User: The target is the negative regulator GrlR from Enterobacterales.

Target sequence: MKDGIYKLIFNTNVNRNGMLNGILTVRDGRINGGDYVCYYKGKVSGSTAEVKSVPHNKHDTNAFNGHSPVDLELRIEEHGAAYLFKGNVVGDRSNEIHGELHFLSDLA

Starting minibinder: SEAEITAALKKQAEALIEKAKEEGGMVPELKKMIAIMEKAVEQYPDNEELQYALFQLRSQLFDQQ

In silico complex, binder last:
């Protein structure tokens, strides 16, 4: 996965009220970033990723139904200029996420 | 009008997504609809309904491949 700053857009099957959005960075397969509610940190390996989602804003619930950290197991595919992903909360395969990463910029 | 275009494309996208979920194997149709929707989003870049429809179409294409 190319190093850079990415726009994150995603939805979950628990919270289907439009697209949620955030920012992620990728450096040497390491993912870091966040949105209004959570921050994300993880690792990309080939076509898969493992990402932890951790709440930082107590005024909102996360898209995974609560205020607790979750671990995500994801598949990633390149489609044109974007990366598409799908996956689930580890230990809760019915709690699904899908989304897109769109390249914005090189890293500093 | 932008509103008429948005309503028509959203309806077409929703119908195609539903058909793809029921029958599978709609990859060529999804790719064609995605290309149309990409042009619509380029023309109306602040239109969140078109952006969401494009997002849903791409998600469905992922499921078919």
């Amino acid at each position: 996965m190319k190093d850079g700053i990415y726009k994150l857009i995603f939805n979950t099957n628990v919270n289907r009220n439009g697209m949620l959005n955030g920012i992620l960075t990728v450096r040497d397969g390491r993912i870091n970033g966040g949105d209004y509610v959570c921050y994300y940190k993880g690792k990309v390996s080939g076509s898969t990723a493992e990402v932890k989602s951790v709440p930082h804003n107590k005024h909102d619930t996360n898209a995974f139904n609560g205020h607790s950290p979750v671990d995500l197991e994801l598949r990633i595919e390149e489609h044109g200029a974007a990366y598409l992903f799908k996956g689930n909360v580890v230990g809760d395969r019915s709690n699904e996420i899908h989304g897109e990463l769109h390249f914005l910029s090189d890293l500093a | 009008s932008e509103a008429e275009i948005t309503a028509a494309l959203k309806k077409q996208a929703e119908a195609l997504i539903e058909k793809a979920k029921e029958e599978g194997g709609m990859v060529p149709e999804l790719k064609k609809m995605i290309a149309i929707m990409e042009k619509a989003v380029e023309q109306y870049p602040d239109n969140e309904e078109l952006q969401y429809a494009l997002f849903q179409l791409r998600s469905q294409l992922f499921d078919q491949q």

All structures and outcomes here come from computation, not from experiment. What happens when the binder takes F55Y and R58H?

Model: Predicted affinity falls. In the binder's third helix, Phe55 rests against target Ile9, Phe10, Asn11, Met19 and His98 through Glu100, while Arg58 forms a salt bridge with target Glu100. The mutant has no reliable pose. Burying a hydroxyl or losing the positive charge could be costly, but this design cannot separate the two.

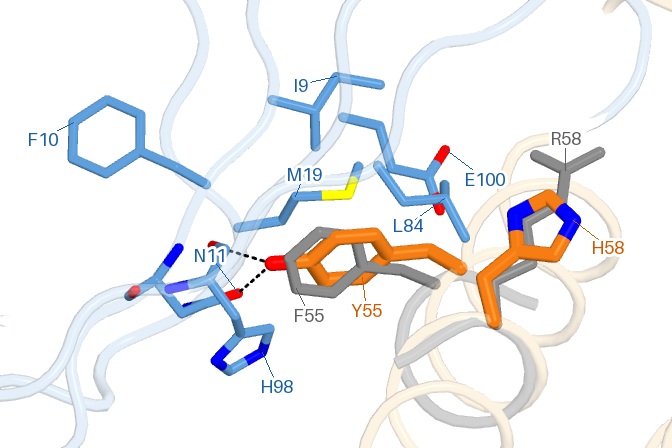
F55Y and R58H near target Ile9, Phe10, Met19 and Glu100, with old side chains gray, new ones orange and target residues blue. Dashes in these pictures mark polar contacts in a single prediction; only those that persist from model to model count as bonds in the text.

User: What about R58F alone?

Model: It ranks worse than the parent sequence, which is still the starting design. Phenylalanine cannot pair with the charge on target Glu100. That is a plausible cost in this background, though the ring's placement is uncertain.

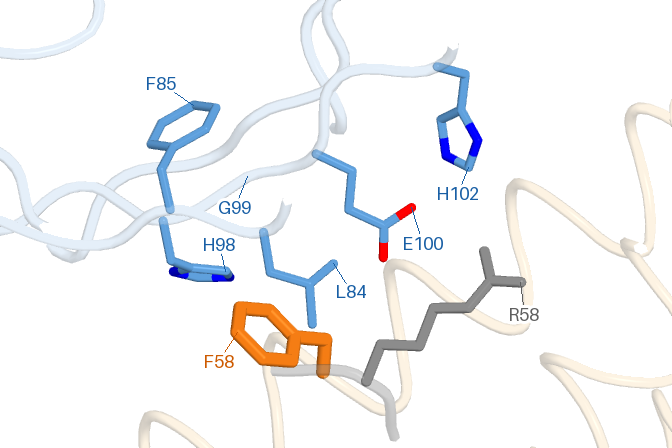
R58F beside target Leu84, Glu100 and His102.

User: How do R58Y, S59D and F62M fare together?

Model: They give a predicted loss. Binder Ser59 originally hydrogen-bonds to target Lys86 and touches target His98, while binder Phe62 covers target Arg75, Glu77 and Leu84 through Lys86. All these contacts are put at risk as the Arg58 salt bridge goes, and no dependable pose shows which matters most.

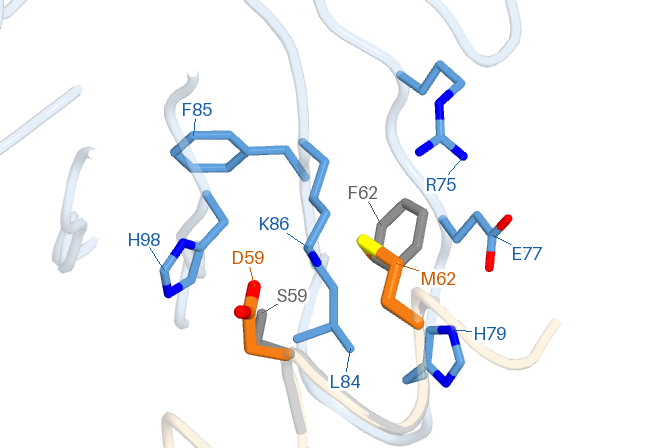
F62M and S59D overlaid on the earlier pose, near target Arg75, Leu84, Lys86 and His98.

User: What does Q51R do?

Model: Predicted affinity is essentially unchanged. Gln51, also in the binder's third helix, only grazes target Met19. Arginine puts a positive charge near target Lys7, a potentially repulsive pairing with no evident net cost.

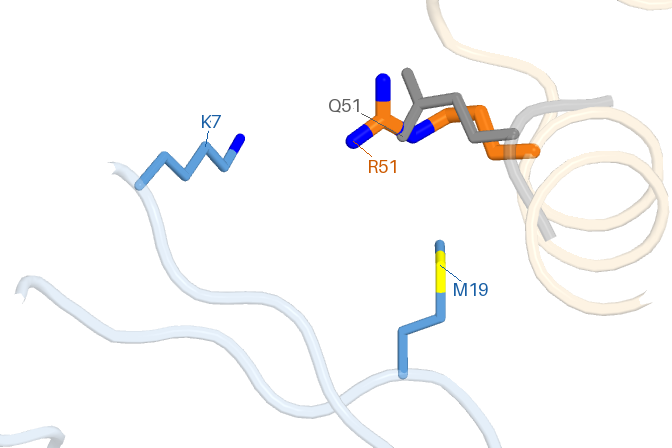
Q51R near target Lys7 and Met19.

User: And Y52S with S59E?

Model: This design comes out behind in the prediction. Binder Tyr52 lies against target loop residues Gly18 and Met19, which serine may be too small to cover. Glutamate also replaces the binder hydroxyl that bonds to target Lys86. With the new pose unresolved, either mutation could be responsible.

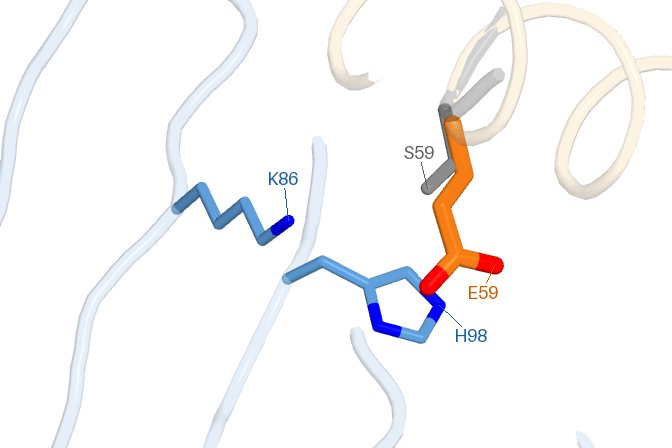
S59E beside target Lys86 and His98.

User: How does Q51A compare?

Model: It ranks about level with the parent sequence. Alanine brushes target Met19 much as glutamine does, suggesting that the glutamine's amide contributes little.

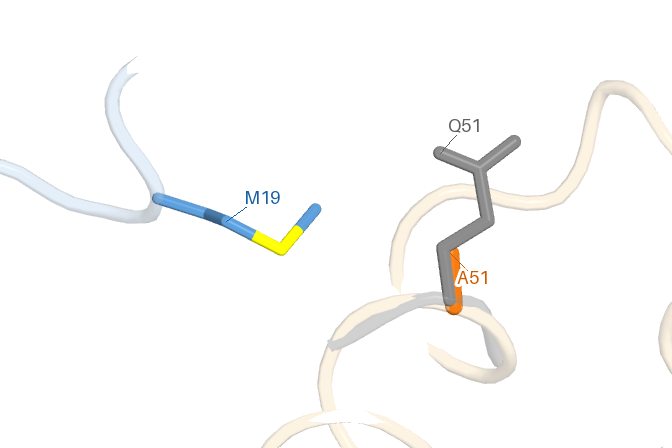
Q51A next to target Met19.

User: What comes of S59G, F62M and Q64N?

Model: The prediction hardly moves, so the parent sequence stays. Binder Gly59 gives up the hydrogen bond to target Lys86. Binder Met62 keeps most of the ring's packing and makes a backbone hydrogen bond to target Arg75, while binder Gln65 gains a hydrogen bond to target Glu77. These changes may cancel. Binder position 64 has no lasting contact either way.

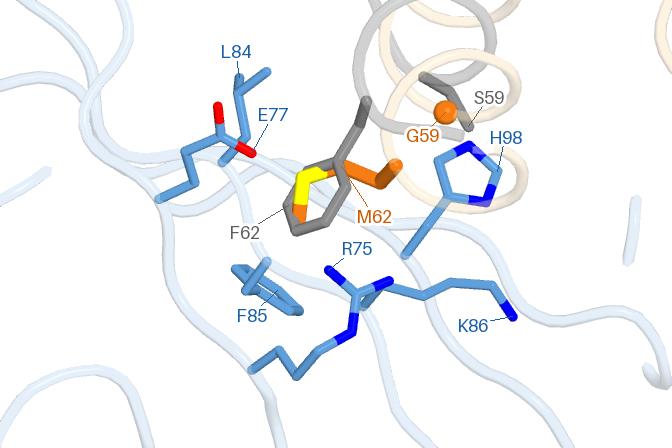
F62M and S59G among target Arg75, Glu77, Lys86 and His98.

User: What about Q51R, Y52W and F62M?

Model: Predicted affinity rises, and this becomes the parent sequence. Binder Arg51 now leans on target Met19, despite sitting near target Lys7. Trp52 meets target Gly18 and Met19 as tyrosine did, but offers a broader ring. Flexible Met62 retains the phenylalanine's partners and adds the backbone hydrogen bond to target Arg75. Tryptophan is a tempting explanation, since the other mutations appear in neutral designs, but its effect is not isolated.

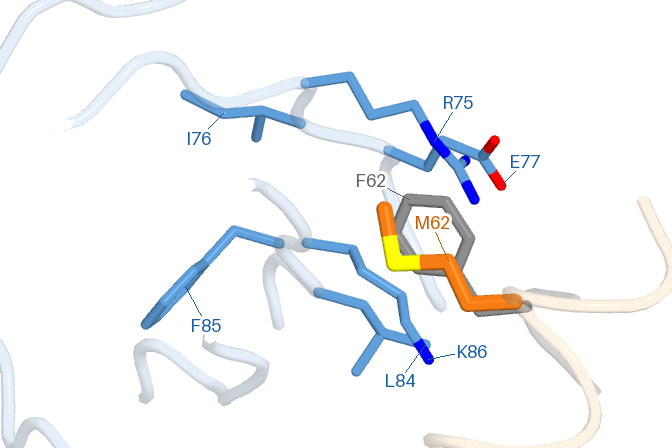
F62M against target Arg75, Glu77, Leu84, Phe85 and Lys86.

User: What does S59T do on that background?

Model: It brings a predicted gain and is carried forward. In this parent sequence, binder Ser59 hydrogen-bonds to target His98. Threonine keeps the packing there, while binder Asp63 takes over the hydrogen bond and Trp52 reaches target Asn17. Some packing disappears, including that of binder Phe55 on target His98. The extra methyl group may help by settling the helix differently.

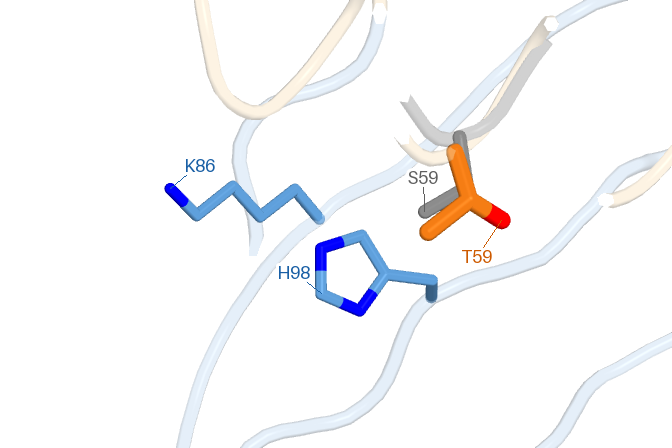
S59T beside target Lys86 and His98.

User: How does R58F fare in this parent sequence?

Model: Predicted affinity falls sharply. Binder Arg58 both lies against target Leu84 and pairs with target Glu100. The mutant cannot be placed reliably, but leaving that acidic side chain without its partner is a possible cause.

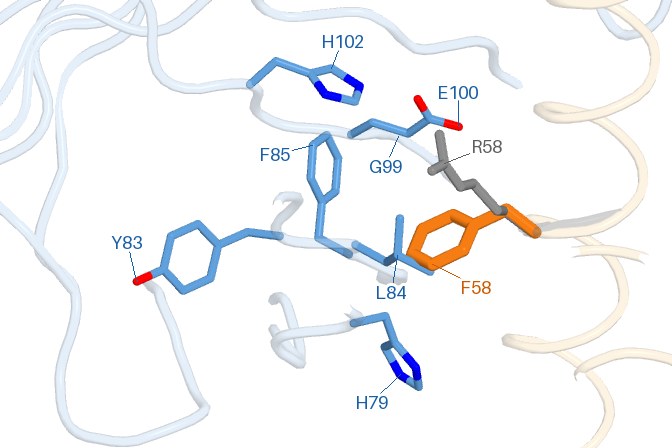
R58F overlaid on the earlier pose, near target His79, Leu84 and Glu100.

User: And F55L with D63G?

Model: The ranking is about the same, and neither is kept. The binder shifts, with the smaller Leu55 leaving target Ile9 through Asn11 and Met19 to rest on target His98 through Glu100. Gly63 loses the salt bridge to target Lys86 and the bond to target His98, but escapes the like charge of target Glu96 and makes a backbone hydrogen bond to target Glu77. A new salt bridge from binder Lys21 to target Glu96 may help compensate.

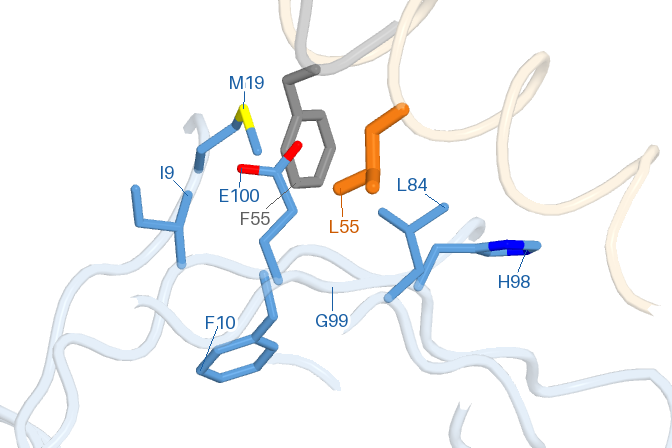
F55L near target Ile9, Met19, His98 and Glu100.

User: What happens with W52Q, T59V and M62I?

Model: The design ranks far worse, with no trustworthy pose. It removes the ring lying on target Asn17 through Met19, the hydroxyl beside target His98, and the flexible chain over target Leu84 through Lys86. Branched isoleucine may fit poorly there, but the blame cannot be divided.

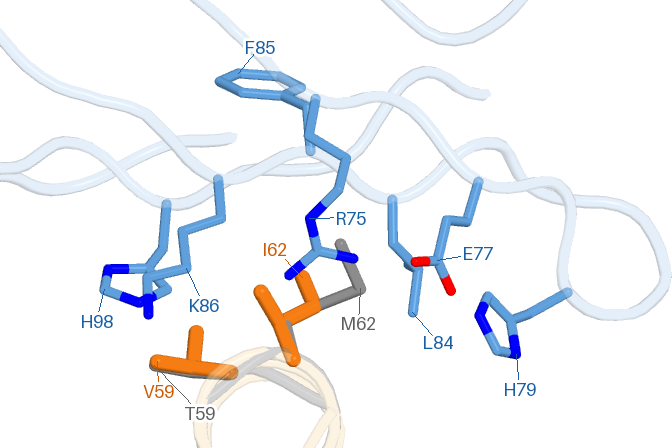
M62I and T59V overlaid on the earlier pose, near target Glu77, Leu84, Lys86 and His98.

User: How about F55W and L61K?

Model: Together they cause a large predicted loss. Tryptophan may be too bulky for binder Phe55's place between target Ile9 and Gly99, while lysine puts a charge where binder Leu61 touches target His79. The mutant's pose is too uncertain to confirm either idea.

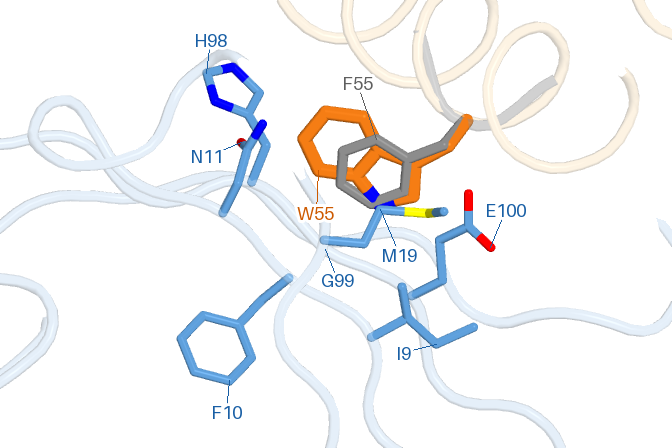
F55W overlaid on the earlier pose, among target Ile9, Phe10, Met19 and Gly99.

User: What does W52H do?

Model: It comes out far behind in the prediction. Histidine hydrogen-bonds to the backbone of target Asn17 and still touches target Met19, but loses tryptophan's packing on target Asn17 and Gly18. Binder Met62 also loses its backbone bond to target Arg75. New contacts from binder Thr59 and Asp63 to target Arg16 do not make up the difference, suggesting that broad coverage suits this loop better than an added polar bond.

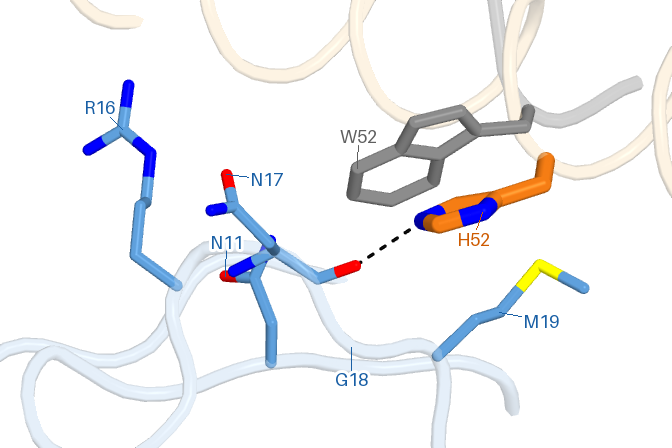
W52H beside target Arg16, Asn17, Gly18 and Met19.

User: And F55M, R58N and L61E?

Model: Predicted affinity drops steeply, and no clear pose emerges. The binder gives up its ring against target Ile9 and Phe10, its salt bridge to target Glu100, and its leucine against target His79. A more negative helix may also suit this partly acidic surface poorly, though no single cause is isolated.

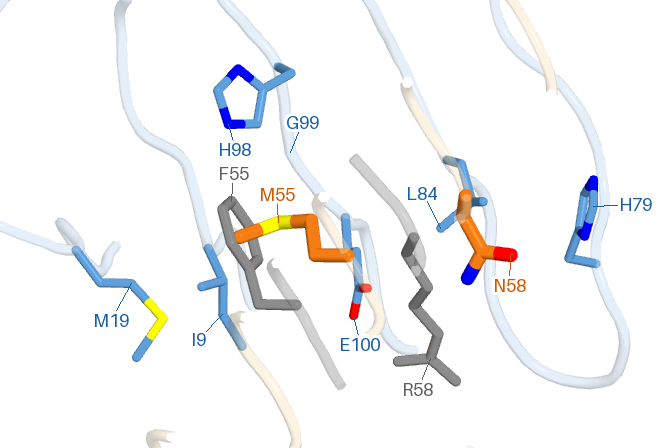
F55M and R58N near target Ile9, Met19, Leu84 and Glu100.

User: What about R58F with Q65L?

Model: This pair comes out ahead in the prediction and joins the parent sequence. Binder Phe58 lies against target His79, Leu84 and Glu100, while binder Arg51 takes over the salt bridge to Glu100. At the binder's tail, Leu65 rests on target Glu77, which glutamine only skimmed, and Glu38 in the second helix gains a hydrogen bond to target His79.

Since R58F alone ranks far worse on the same background, Q65L makes the difference when Phe58 is present. It may steady an arrangement that lets the salt bridge change hands, but its effect alone is unknown.

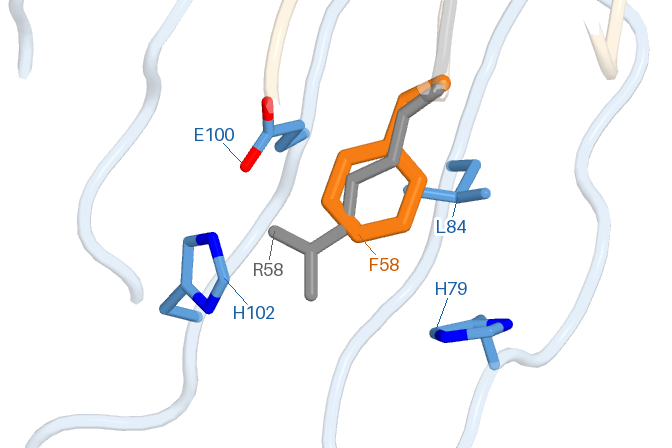
R58F among target His79, Leu84, Glu100 and His102.

User: How does R51P fare?

Model: The predicted loss is large. Proline removes the charge now paired with target Glu100 and lacks the backbone hydrogen that helical bonding uses. Either could explain the absence of a reliable pose.

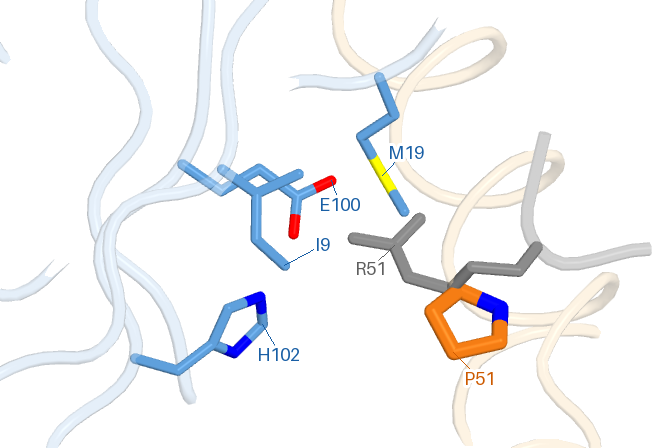
R51P near target Ile9, Met19, Glu100 and His102.

User: What does F58V do?

Model: It ranks far below the parent sequence. Valine probably cannot span target His79, Leu84 and Glu100 as the ring does, and its branching is less comfortable in a helix. Its own contacts remain uncertain.

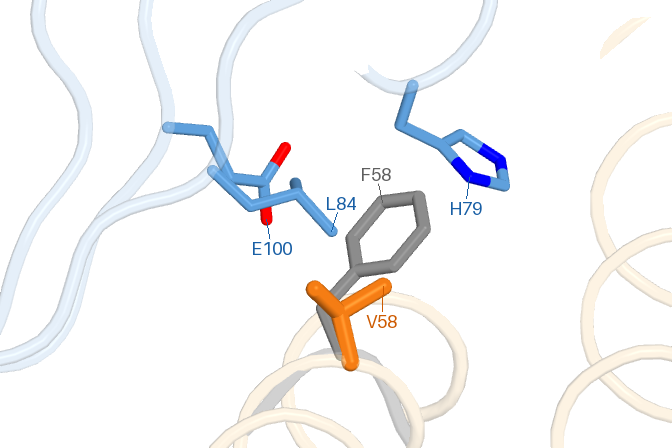
F58V overlaid on the earlier pose, beside target His79, Leu84 and Glu100.

User: And F55L, L61E and M62F?

Model: Predicted affinity falls a long way, leaving no dependable pose. Leucine shrinks the side chain facing target Ile9 and Phe10, glutamate puts a charge where binder Leu61 grazes target Leu84, and a rigid ring replaces the methionine whose backbone bonds to target Arg75. Binder Leu55 and Phe62 are each accommodated in other designs, so the glutamate or the combination may be responsible.

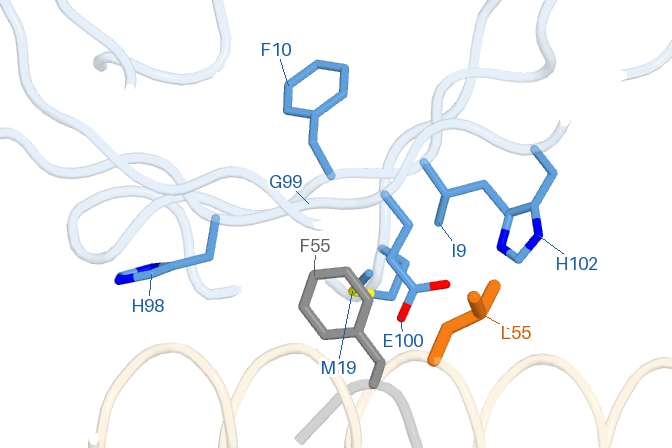
F55L among target Ile9, Phe10, Met19 and Glu100.

User: Which design is best overall?

Model: The one carrying Q51R, Y52W, R58F, S59T, F62M and Q65L. It ranks far better than the start, and its interface is predicted with confidence.

Final sequence: SEAEITAALKKQAEALIEKAKEEGGMVPELKKMIAIMEKAVEQYPDNEELRWALFQLFTQLMDQL

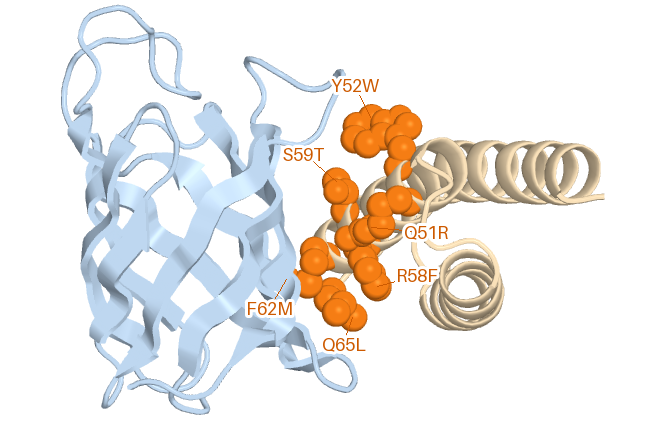
The whole final complex, with the target pale blue, the binder pale orange and side chains that differ from the start as orange spheres.

User: What does this target want from a binder?

Model: The predictions favor a helix that lays large, mostly nonpolar side chains across the target's strands and neighboring loop. Binder Trp52 covers target Asn17 through Met19, Phe55 spans target Ile9 through Asn11 and Gly99, and Met62 lies over target Leu84 through Lys86. Threonine is preferred to serine at binder position 59, beside target His98.

They also favor a positive partner for target Glu100, supplied by binder Arg58 or Arg51. Phenylalanine at binder position 58 is favored only in the design where Leu65 accompanies it and Arg51 supplies that charge. Binder Glu38 and Asp63 add modelled polar contacts to target His79, Lys86 and His98, although Asp63 appears replaceable in a shifted pose.

The clearest things to avoid in the binder are histidine at 52, proline at 51, valine at 58, and replacing Arg58 with nothing to compensate. Charged residues at 61 and larger rings at 55 are also suspect, though those predicted losses all come from combined mutations.